# Designing a minibinder for a family 2 glycosyl transferase

The target is a family 2 glycosyl transferase from Lactobacillaceae.

Target sequence: MATSERPAITVVVTIFNLGNYLLDCLKSLHAQTLTNFEALLVDDHSTDGSDHVIDDWAANDARFTAIHLPSHSGVSVARNYGLDHASADLICFVDGDDTLEPTYLATFVDGMADHHVDLVTVGYRWGGWSRGAVAGLHGWQEISQDDMLAQATAHGTQIGGYTWNKVFRMSVISRLRLRFNTHLQLAEDLLFTADYVAGAKKFMFNPVALYDKVSRPNSTIHTATRSMRRIEMEVNDHIEQLRSND

Starting binder sequence: MIDLFEVMYLIDRGFSLDPLQENYTREDFEELAKVVRKMFKESPDLKEYFEEQFKELFKNYPDIDLN

Modelled complex:
């Protein structure tokens, strides 16, 4: 429900040629138990009709705003556009081919209700798959900065370096002057997350799986090349520097 | 033992799989293959997404079938 009041959370949805997967994502946002949100649907110059889908969606639900980038510019440009246009202090990032459980946004807002909490992370599934039994306690857990950084940068943890299972504060992002690096072909989300964690103080984790990461059969799969190995090494060196500056 | 979610993370992020070859044994790959076969049987979409990269990961053990 769109209001003249500030939304509780801004959702930045990134979209590029998502075919039939886009509608499932939008339906899962429409079905959220939290109603006071804005969704910025940032189309990265789609050519498959995804641009028309978001226009129709936004025309029928005022919480959604359709935004069309003038050229195909990459996910970092789209996310930075979202950073520049967010109305709420709370911001999260959703890939437009993924799906959300009904309490995804409500859980983020609940976890960030204490103004001292800088980051909330939730659990996720991968194509419906999970690790089986969730390690640790149910419900909210406070995670130290050192543990957050370690788990965000370790491979395949429940916390991980993905942005889509996290909610951030715009006030913290602004203080740190954080942007997604538009020159990275991979790991832009990991670097953003690591820099945010390194500059923030209080982190909460709820292991409940509220995000379903969909792996589309026809999407581009990153392959290890010499240039991508160089980027991987540079990212790892950056993370090591962040951990050593304690 | 090789963790399935670690492999999926590396593949999805585009990170190198070569360290897995360096640090793990044939027995580790045989155990991973059991889990991969279960995943591929239960989720055809994940099979289509991941199969090529898992085959590349198993290149030094071509006798291990992921089907």
């Amino acid at each position: 429900m769109a209001t003249s009041e500030r939304p509780a959370i801004t959702v930045v949805v990134t979209i590029f040629n998502l075919g039939n997967y886009l509608l499932d994502c939008l339906k899962s946002l429409h079905a959220q138990t939290l109603t006071n949100f804005e969704a910025l649907l940032v189309d990265d110059h789609s050519t498959d009709g995804s641009d028309h889908v978001i226009d129709d969606w936004a025309a029928n639900d005022a919480r959604f705003t359709a935004i069309h980038l003038p050229s195909h510019s990459g996910v970092s440009v789209a996310r930075n556009y979202g950073l520049d246009h967010a109305s709420a202090d709370l911001i999260c990032f959703v890939d437009g081919d993924d799906t959300l459980e009904p309490t995804y946004l409500a859980t983020f807002v609940d976890g960030m209700a204490d103004h001292h909490v800088d980051l909330v992370t939730v659990g996720y599934r991968w194509g419906g798959w999970s690790r089986g039994a969730v390690a640790g306690l149910h419900g909210w857990q406070e995670i130290s900065q050192d543990d957050m950084l370690a788990q965000a940068t370790a491979h395949g943890t429940q916390i991980g370096g993905y942005t889509w299972n996290k909610v951030f504060r715009m006030s913290v992002i602004s203080r740190l002057r954080l942007r997604f690096n538009t020159h990275l072909q991979l790991a832009e989300d990991l670097l953003f997350t690591a820099d945010y964690v390194a500059g923030a103080k209080k982190f909460m984790f709820n292991p409940v799986a509220l995000y379903d990461k969909v792996s589309r059969p026809n999407s581009t799969i990153h392959t290890a090349t010499r240039s991508m190995r160089r980027i991987e090494m540079e990212v790892n060196d950056h993370i090591e520097q962040l951990r050593s500056n304690d | 033992m090789i963790d399935l979610f670690e492999v999926m993370y590396l593949i999805d992020r585009g990170f190198s799989l070569d360290p897995l070859q360096e640090n793990y044994t044939r027995e580790d790959f045989e155990e991973l293959a059991k889990v991969v076969r279960k995943m591929f049987k239960e989720s055809p979409d994940l099979k289509e997404y991941f199969e090529e990269q898992f085959k590349e990961l198993f290149k030094n053990y071509p006798d291990i079938d992921l089907n």

Every structure and outcome here is computed, not measured.

## 1. Leu46→Tyr

In the starting binder, our first parent, Leu46 of helix 4 rests against the target's Gly127 and Trp129. What does a larger ring bearing a hydroxyl do here?

Prediction: roughly neutral, so the parent stays. Tyr46 hydrogen-bonds to the target backbone at Gly127, Lys213 and Ser215 but leaves Trp129, so gains and losses may cancel.

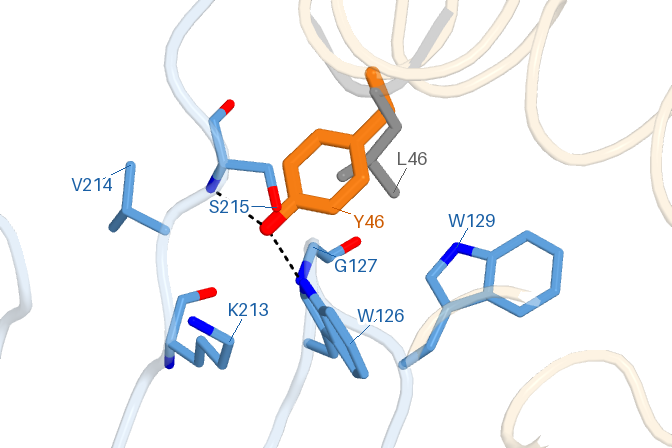
Leu46→Tyr, with the old side chain gray, the new one orange, and target residues including Gly127, Trp129, Lys213 and Ser215 blue. The close-ups each come from a single predicted structure, whose polar contacts are dashed; a bond that most other predictions lack is treated as absent in the text.

## 2. Asp12→Ala

Binder Asp12, in helix 1, touches the target's Trp126 and forms a salt bridge with its Lys213. How does alanine compare?

Prediction: strongly deleterious. The binder can no longer be placed reliably, which suggests that the charge pair helps anchor it.

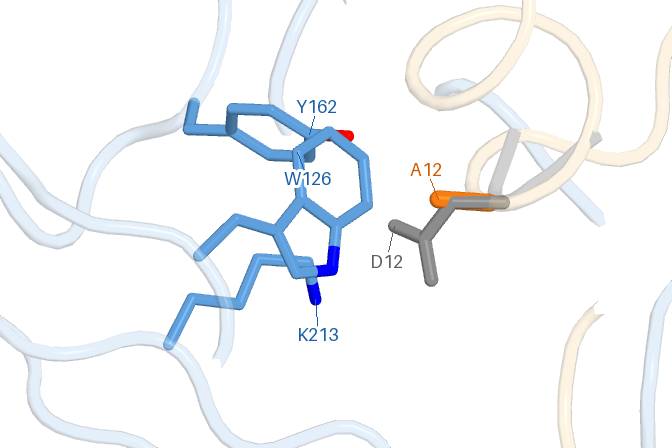
Asp12→Ala overlaid on the parent's pose, with target Trp126, Tyr162 and Lys213.

## 3. Gly14→Leu

Gly14, in the binder loop after helix 1, only grazes target Leu186, His222 and Ala224. What happens when it acquires a side chain?

Prediction: leucine is strongly deleterious, leaving no dependable binding mode. The loop may need glycine's small size or its unusual backbone angles.

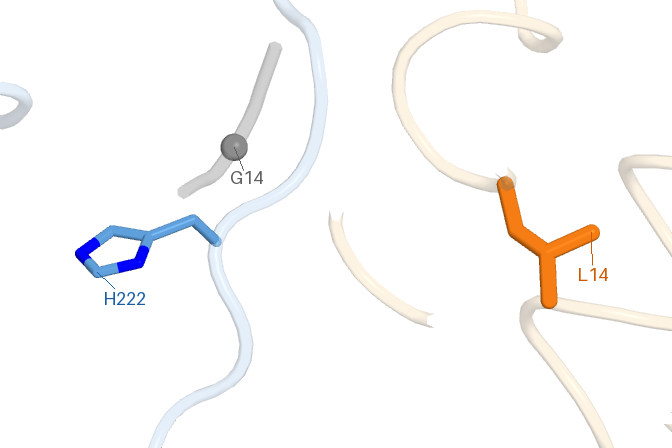
Gly14→Leu overlaid on the parent's pose, with target His222.

## 4. Met8→Ala

Met8, in binder helix 1, lies against target Trp126. What follows from shortening it?

Prediction: the replacement is deleterious. The binder's placement becomes uncertain, perhaps because alanine is too short to cover the tryptophan ring.

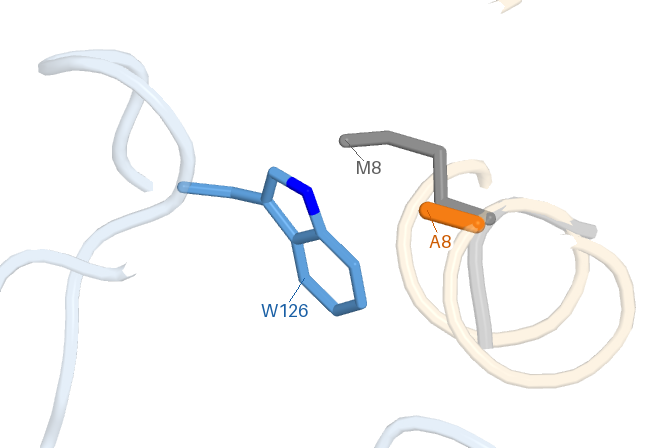
Met8→Ala with target Trp126.

## 5. Ile11→Met + Arg13→Lys

In binder helix 1, Ile11 touches target Ile221, while Arg13 meets target Tyr162 and pairs with Asp189. How do two conservative replacements fare?

Prediction: together they are deleterious, and no clear pose emerges. Side-chain shape may matter beyond hydrophobicity and charge, though neither replacement can be singled out.

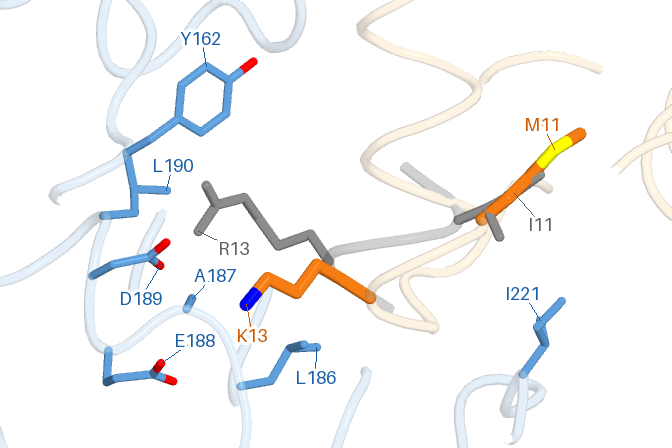
Ile11→Met + Arg13→Lys with target Tyr162, Asp189 and Ile221.

## 6. Arg13→Tyr

The parent still has Arg13 beside target Tyr162 and salt-bridged to Asp189. What if an uncharged aromatic takes its place?

Prediction: beneficial, and this variant becomes the parent. Tyr13 contacts the target's Tyr162, Ala187 and Leu190 and hydrogen-bonds to Asp189. In this setting, broader packing may compensate for the lost charge.

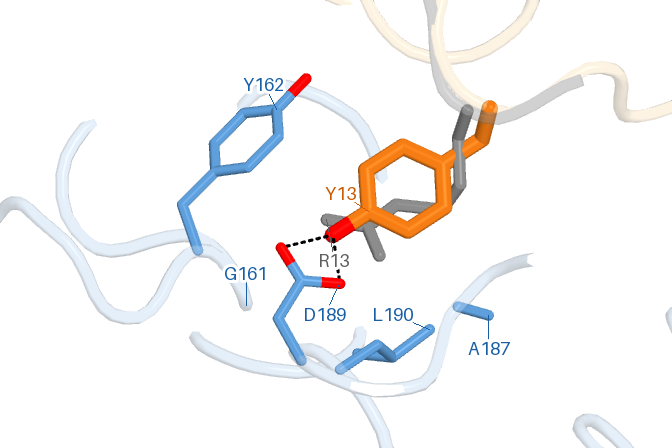
Arg13→Tyr with target Tyr162, Ala187, Asp189 and Leu190.

## 7. Tyr9→Asp + Leu10→Arg

On binder helix 1, Tyr9 touches target His155, Gly156 and Tyr162, and Leu10 touches His155. What do two charged residues do here?

Prediction: the pair is beneficial and is carried forward. Asp9 keeps those neighbours, adds target Trp126 and hydrogen-bonds to His155 and Tyr162, while Arg10 stays against His155. Binder Asp12 loses a hydrogen bond to Tyr162, and binder Phe15 trades target Leu190 for His155. The new hydrogen bonds may explain the gain, but the credit belongs to the pair.

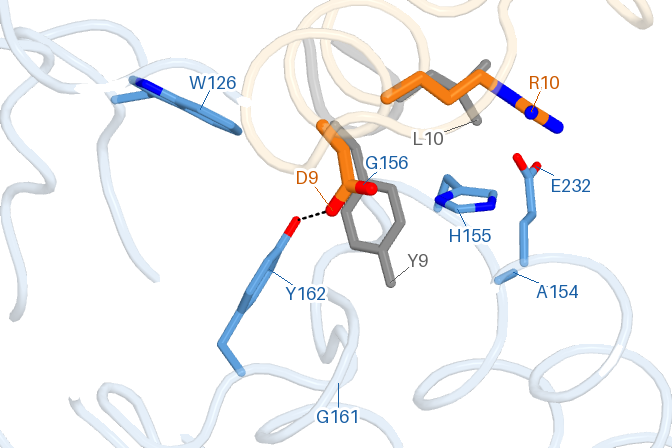
Tyr9→Asp + Leu10→Arg with target Trp126, His155, Gly156 and Tyr162.

## 8. Asp3→Leu

Asp3, in the binder's opening loop, forms a salt bridge with target Arg131. How does a hydrophobic residue of similar size compare?

Prediction: strongly deleterious. Leu3 finds no lasting partner, the binder shifts, and its Phe5 and Asp9 leave target Trp126. The salt bridge probably helps align helix 1.

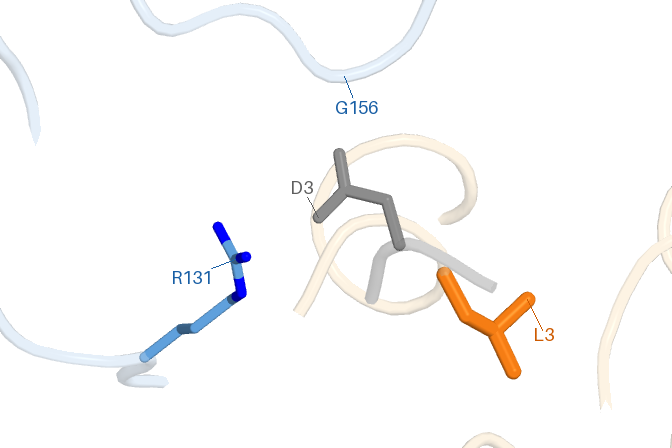
Asp3→Leu with target Arg131 and Gly156.

## 9. Tyr13→Arg

With Asp9 and Arg10 in the parent, its Tyr13 touches only target Tyr162. What does returning to arginine do?

Prediction: the reversal is beneficial and gives the new parent. Arg13 restores the salt bridge to target Asp189, contacts Tyr162 and Leu190, and hydrogen-bonds to the Gly161 backbone, a bond it lacked at the start. Compare step 6: the preferred residue here seems to depend on its neighbours.

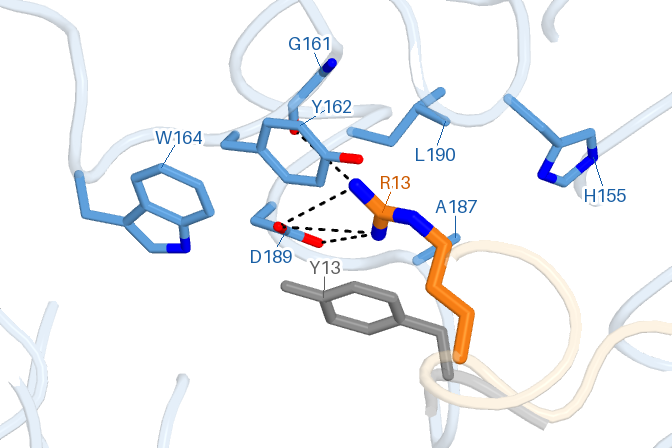
Tyr13→Arg with target Gly161, Tyr162, Asp189 and Leu190.

## 10. Phe5→Met

Phe5, in binder helix 1, nestles among target Tyr124, Trp126, Trp129, Ser130, Arg131 and Gly156. Does it matter whether this side chain is a ring?

Prediction: methionine is about neutral, and the parent keeps Phe5. Met5 gives up Trp129 and Ser130 but holds the rest, so hydrophobic bulk may suffice.

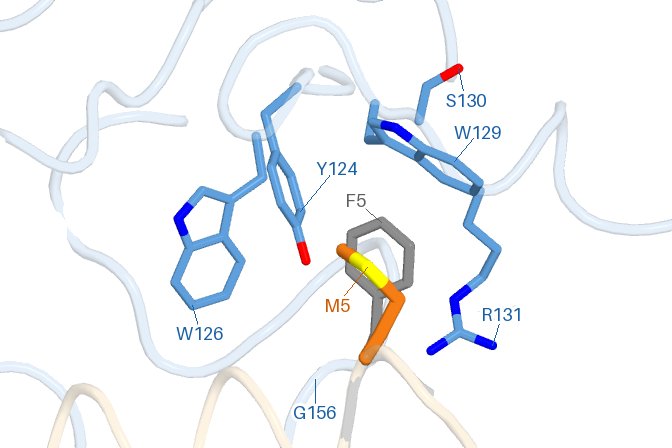
Phe5→Met with target Tyr124, Trp126, Trp129 and Arg131.

## 11. Glu6→Gln + Ser43→Asp

Glu6 of binder helix 1 leans on target His155, and Ser43, in a binder loop, skims target Gly127 and Trp129. What comes of relocating a negative charge?

Prediction: close to neutral, and neither replacement is kept. Gln6 still meets His155, so charge there seems dispensable. Asp43 hydrogen-bonds to the target's Gly128 backbone, without evident gain for the pair.

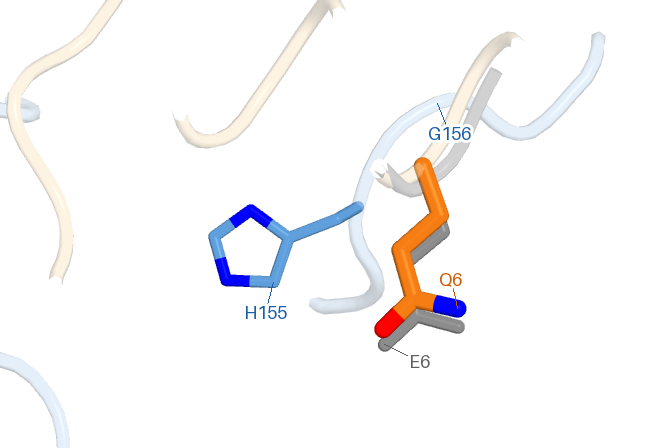
Glu6→Gln with target His155 and Gly156.

## 12. Glu6→Thr + Phe15→Asp

Binder Glu6 touches target His155, while Phe15, in the loop after helix 1, contacts target His155, Leu186, Ala187 and Glu232. How do smaller polar residues fare?

Prediction: this combination is deleterious. Both new residues hydrogen-bond to His155, but Asp15 leaves Leu186 and Ala187 and sits near the negative Glu232. Binder Arg13 also loses target Gly161, Tyr162 and Leu190. Lost packing and repulsion are plausible causes, although neither replacement is tested alone.

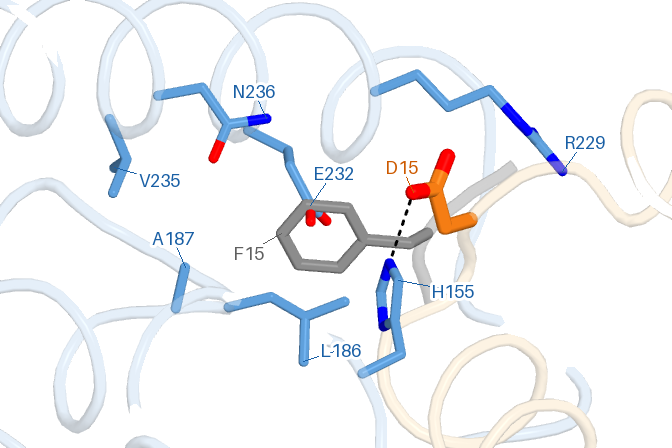
Phe15→Asp with target His155, Leu186, Ala187 and Glu232.

## 13. Asp12→Ala + Arg13→His

Binder Asp12 and Arg13 pair with target Lys213 and Asp189, respectively. How does the present parent respond to replacing both?

Prediction: the effect is deleterious. Ala12 still touches target Trp126 and His13 touches Tyr162, but both salt bridges and the bond to Gly161 vanish. Step 2 suggests that losing Asp12 contributes, while histidine's share is unknown.

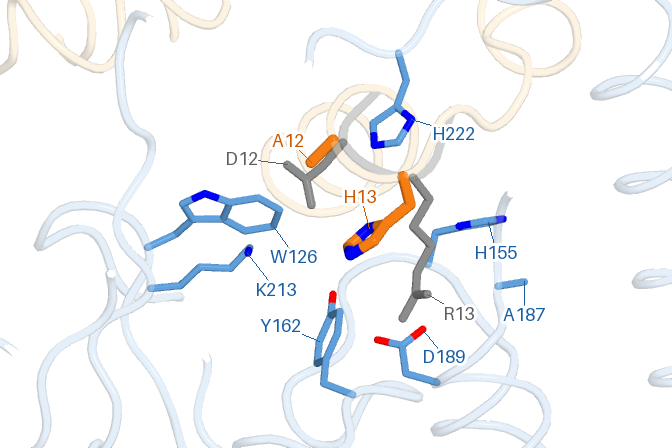
Asp12→Ala + Arg13→His with target Trp126, Tyr162, Asp189 and Lys213.

## 14. Gly14→Asp

Binder Gly14 now just brushes target Leu186. What does a short, charged side chain do in this loop?

Prediction: aspartate is strongly deleterious. It hardly reaches target His222, the pose moves, and binder Arg13 loses target Gly161 and Leu190. Since leucine is also costly, the likely issue is space or backbone geometry rather than polarity.

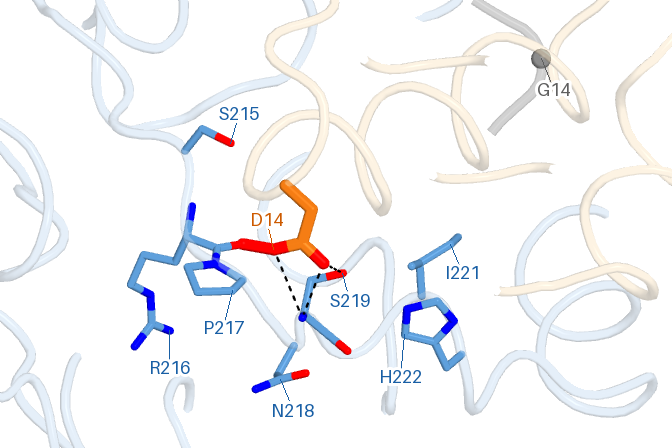
Gly14→Asp, with the parent overlaid on the new pose, and target Ser219, Ile221 and His222.

## 15. Leu46→Met

Leu46, in binder helix 4, now lies against target Trp126, Gly127 and Trp129. What changes with an unbranched chain?

Prediction: essentially neutral, so leucine stays. Met46 keeps Trp126 and Gly127 but not Trp129, and binder Asp45 gains contact with target Pro217. As in step 1, the site appears tolerant of different bulky residues.

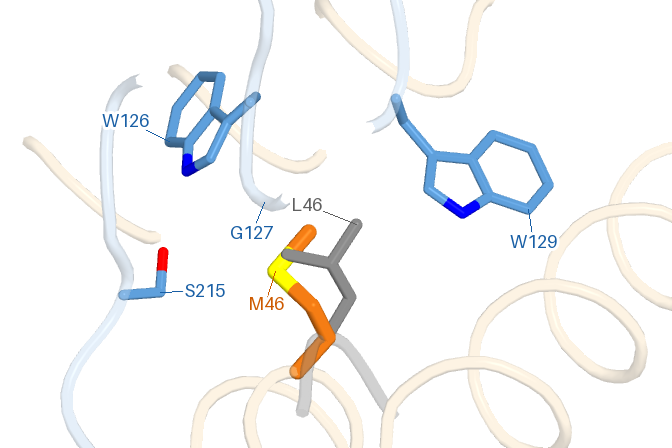
Leu46→Met with target Trp126, Gly127 and Trp129.

## What this target wants from a binder

The best design is the parent from step 9, predicted to be far better than the start. Because position 13 returns to arginine, it differs only by Tyr9→Asp + Leu10→Arg.

Final binder sequence: MIDLFEVMDRIDRGFSLDPLQENYTREDFEELAKVVRKMFKESPDLKEYFEEQFKELFKNYPDIDLN

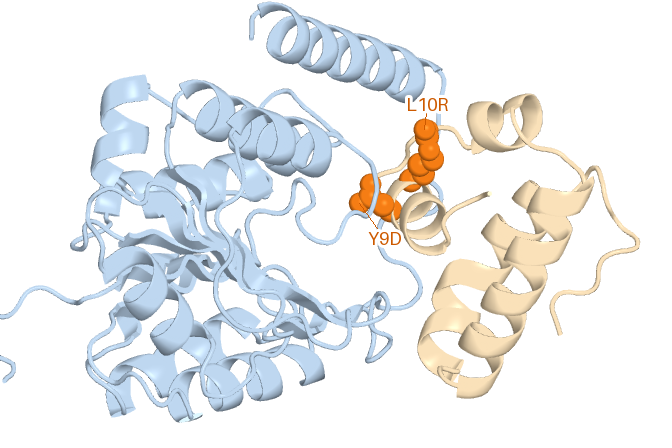
The final complex, with the target pale blue, the binder pale orange and side chains that differ from the start as orange spheres.

The predictions favor an interface carried by binder helix 1 and its flanking loops, with salt bridges from Asp3, Asp12 and Arg13 to target Arg131, Lys213 and Asp189, respectively. They favor Asp9 and Arg10 together beside target His155. With that pair, arginine is preferred at binder position 13, whereas without it tyrosine does better.

They also favor hydrophobic bulk on the binder: Met8 and either phenylalanine or methionine at position 5 against target Trp126, and probably Phe15 against target Leu186 and Ala187. Binder position 46 accepts leucine, methionine or tyrosine, and extra hydrogen bonds there bring no clear gain.

The changes to avoid, by these predictions, are stripping the charge from binder Asp3 or Asp12, trimming Met8, and probably placing an acid near target Glu232. Binder position 14 is best left as glycine, however little it touches the target.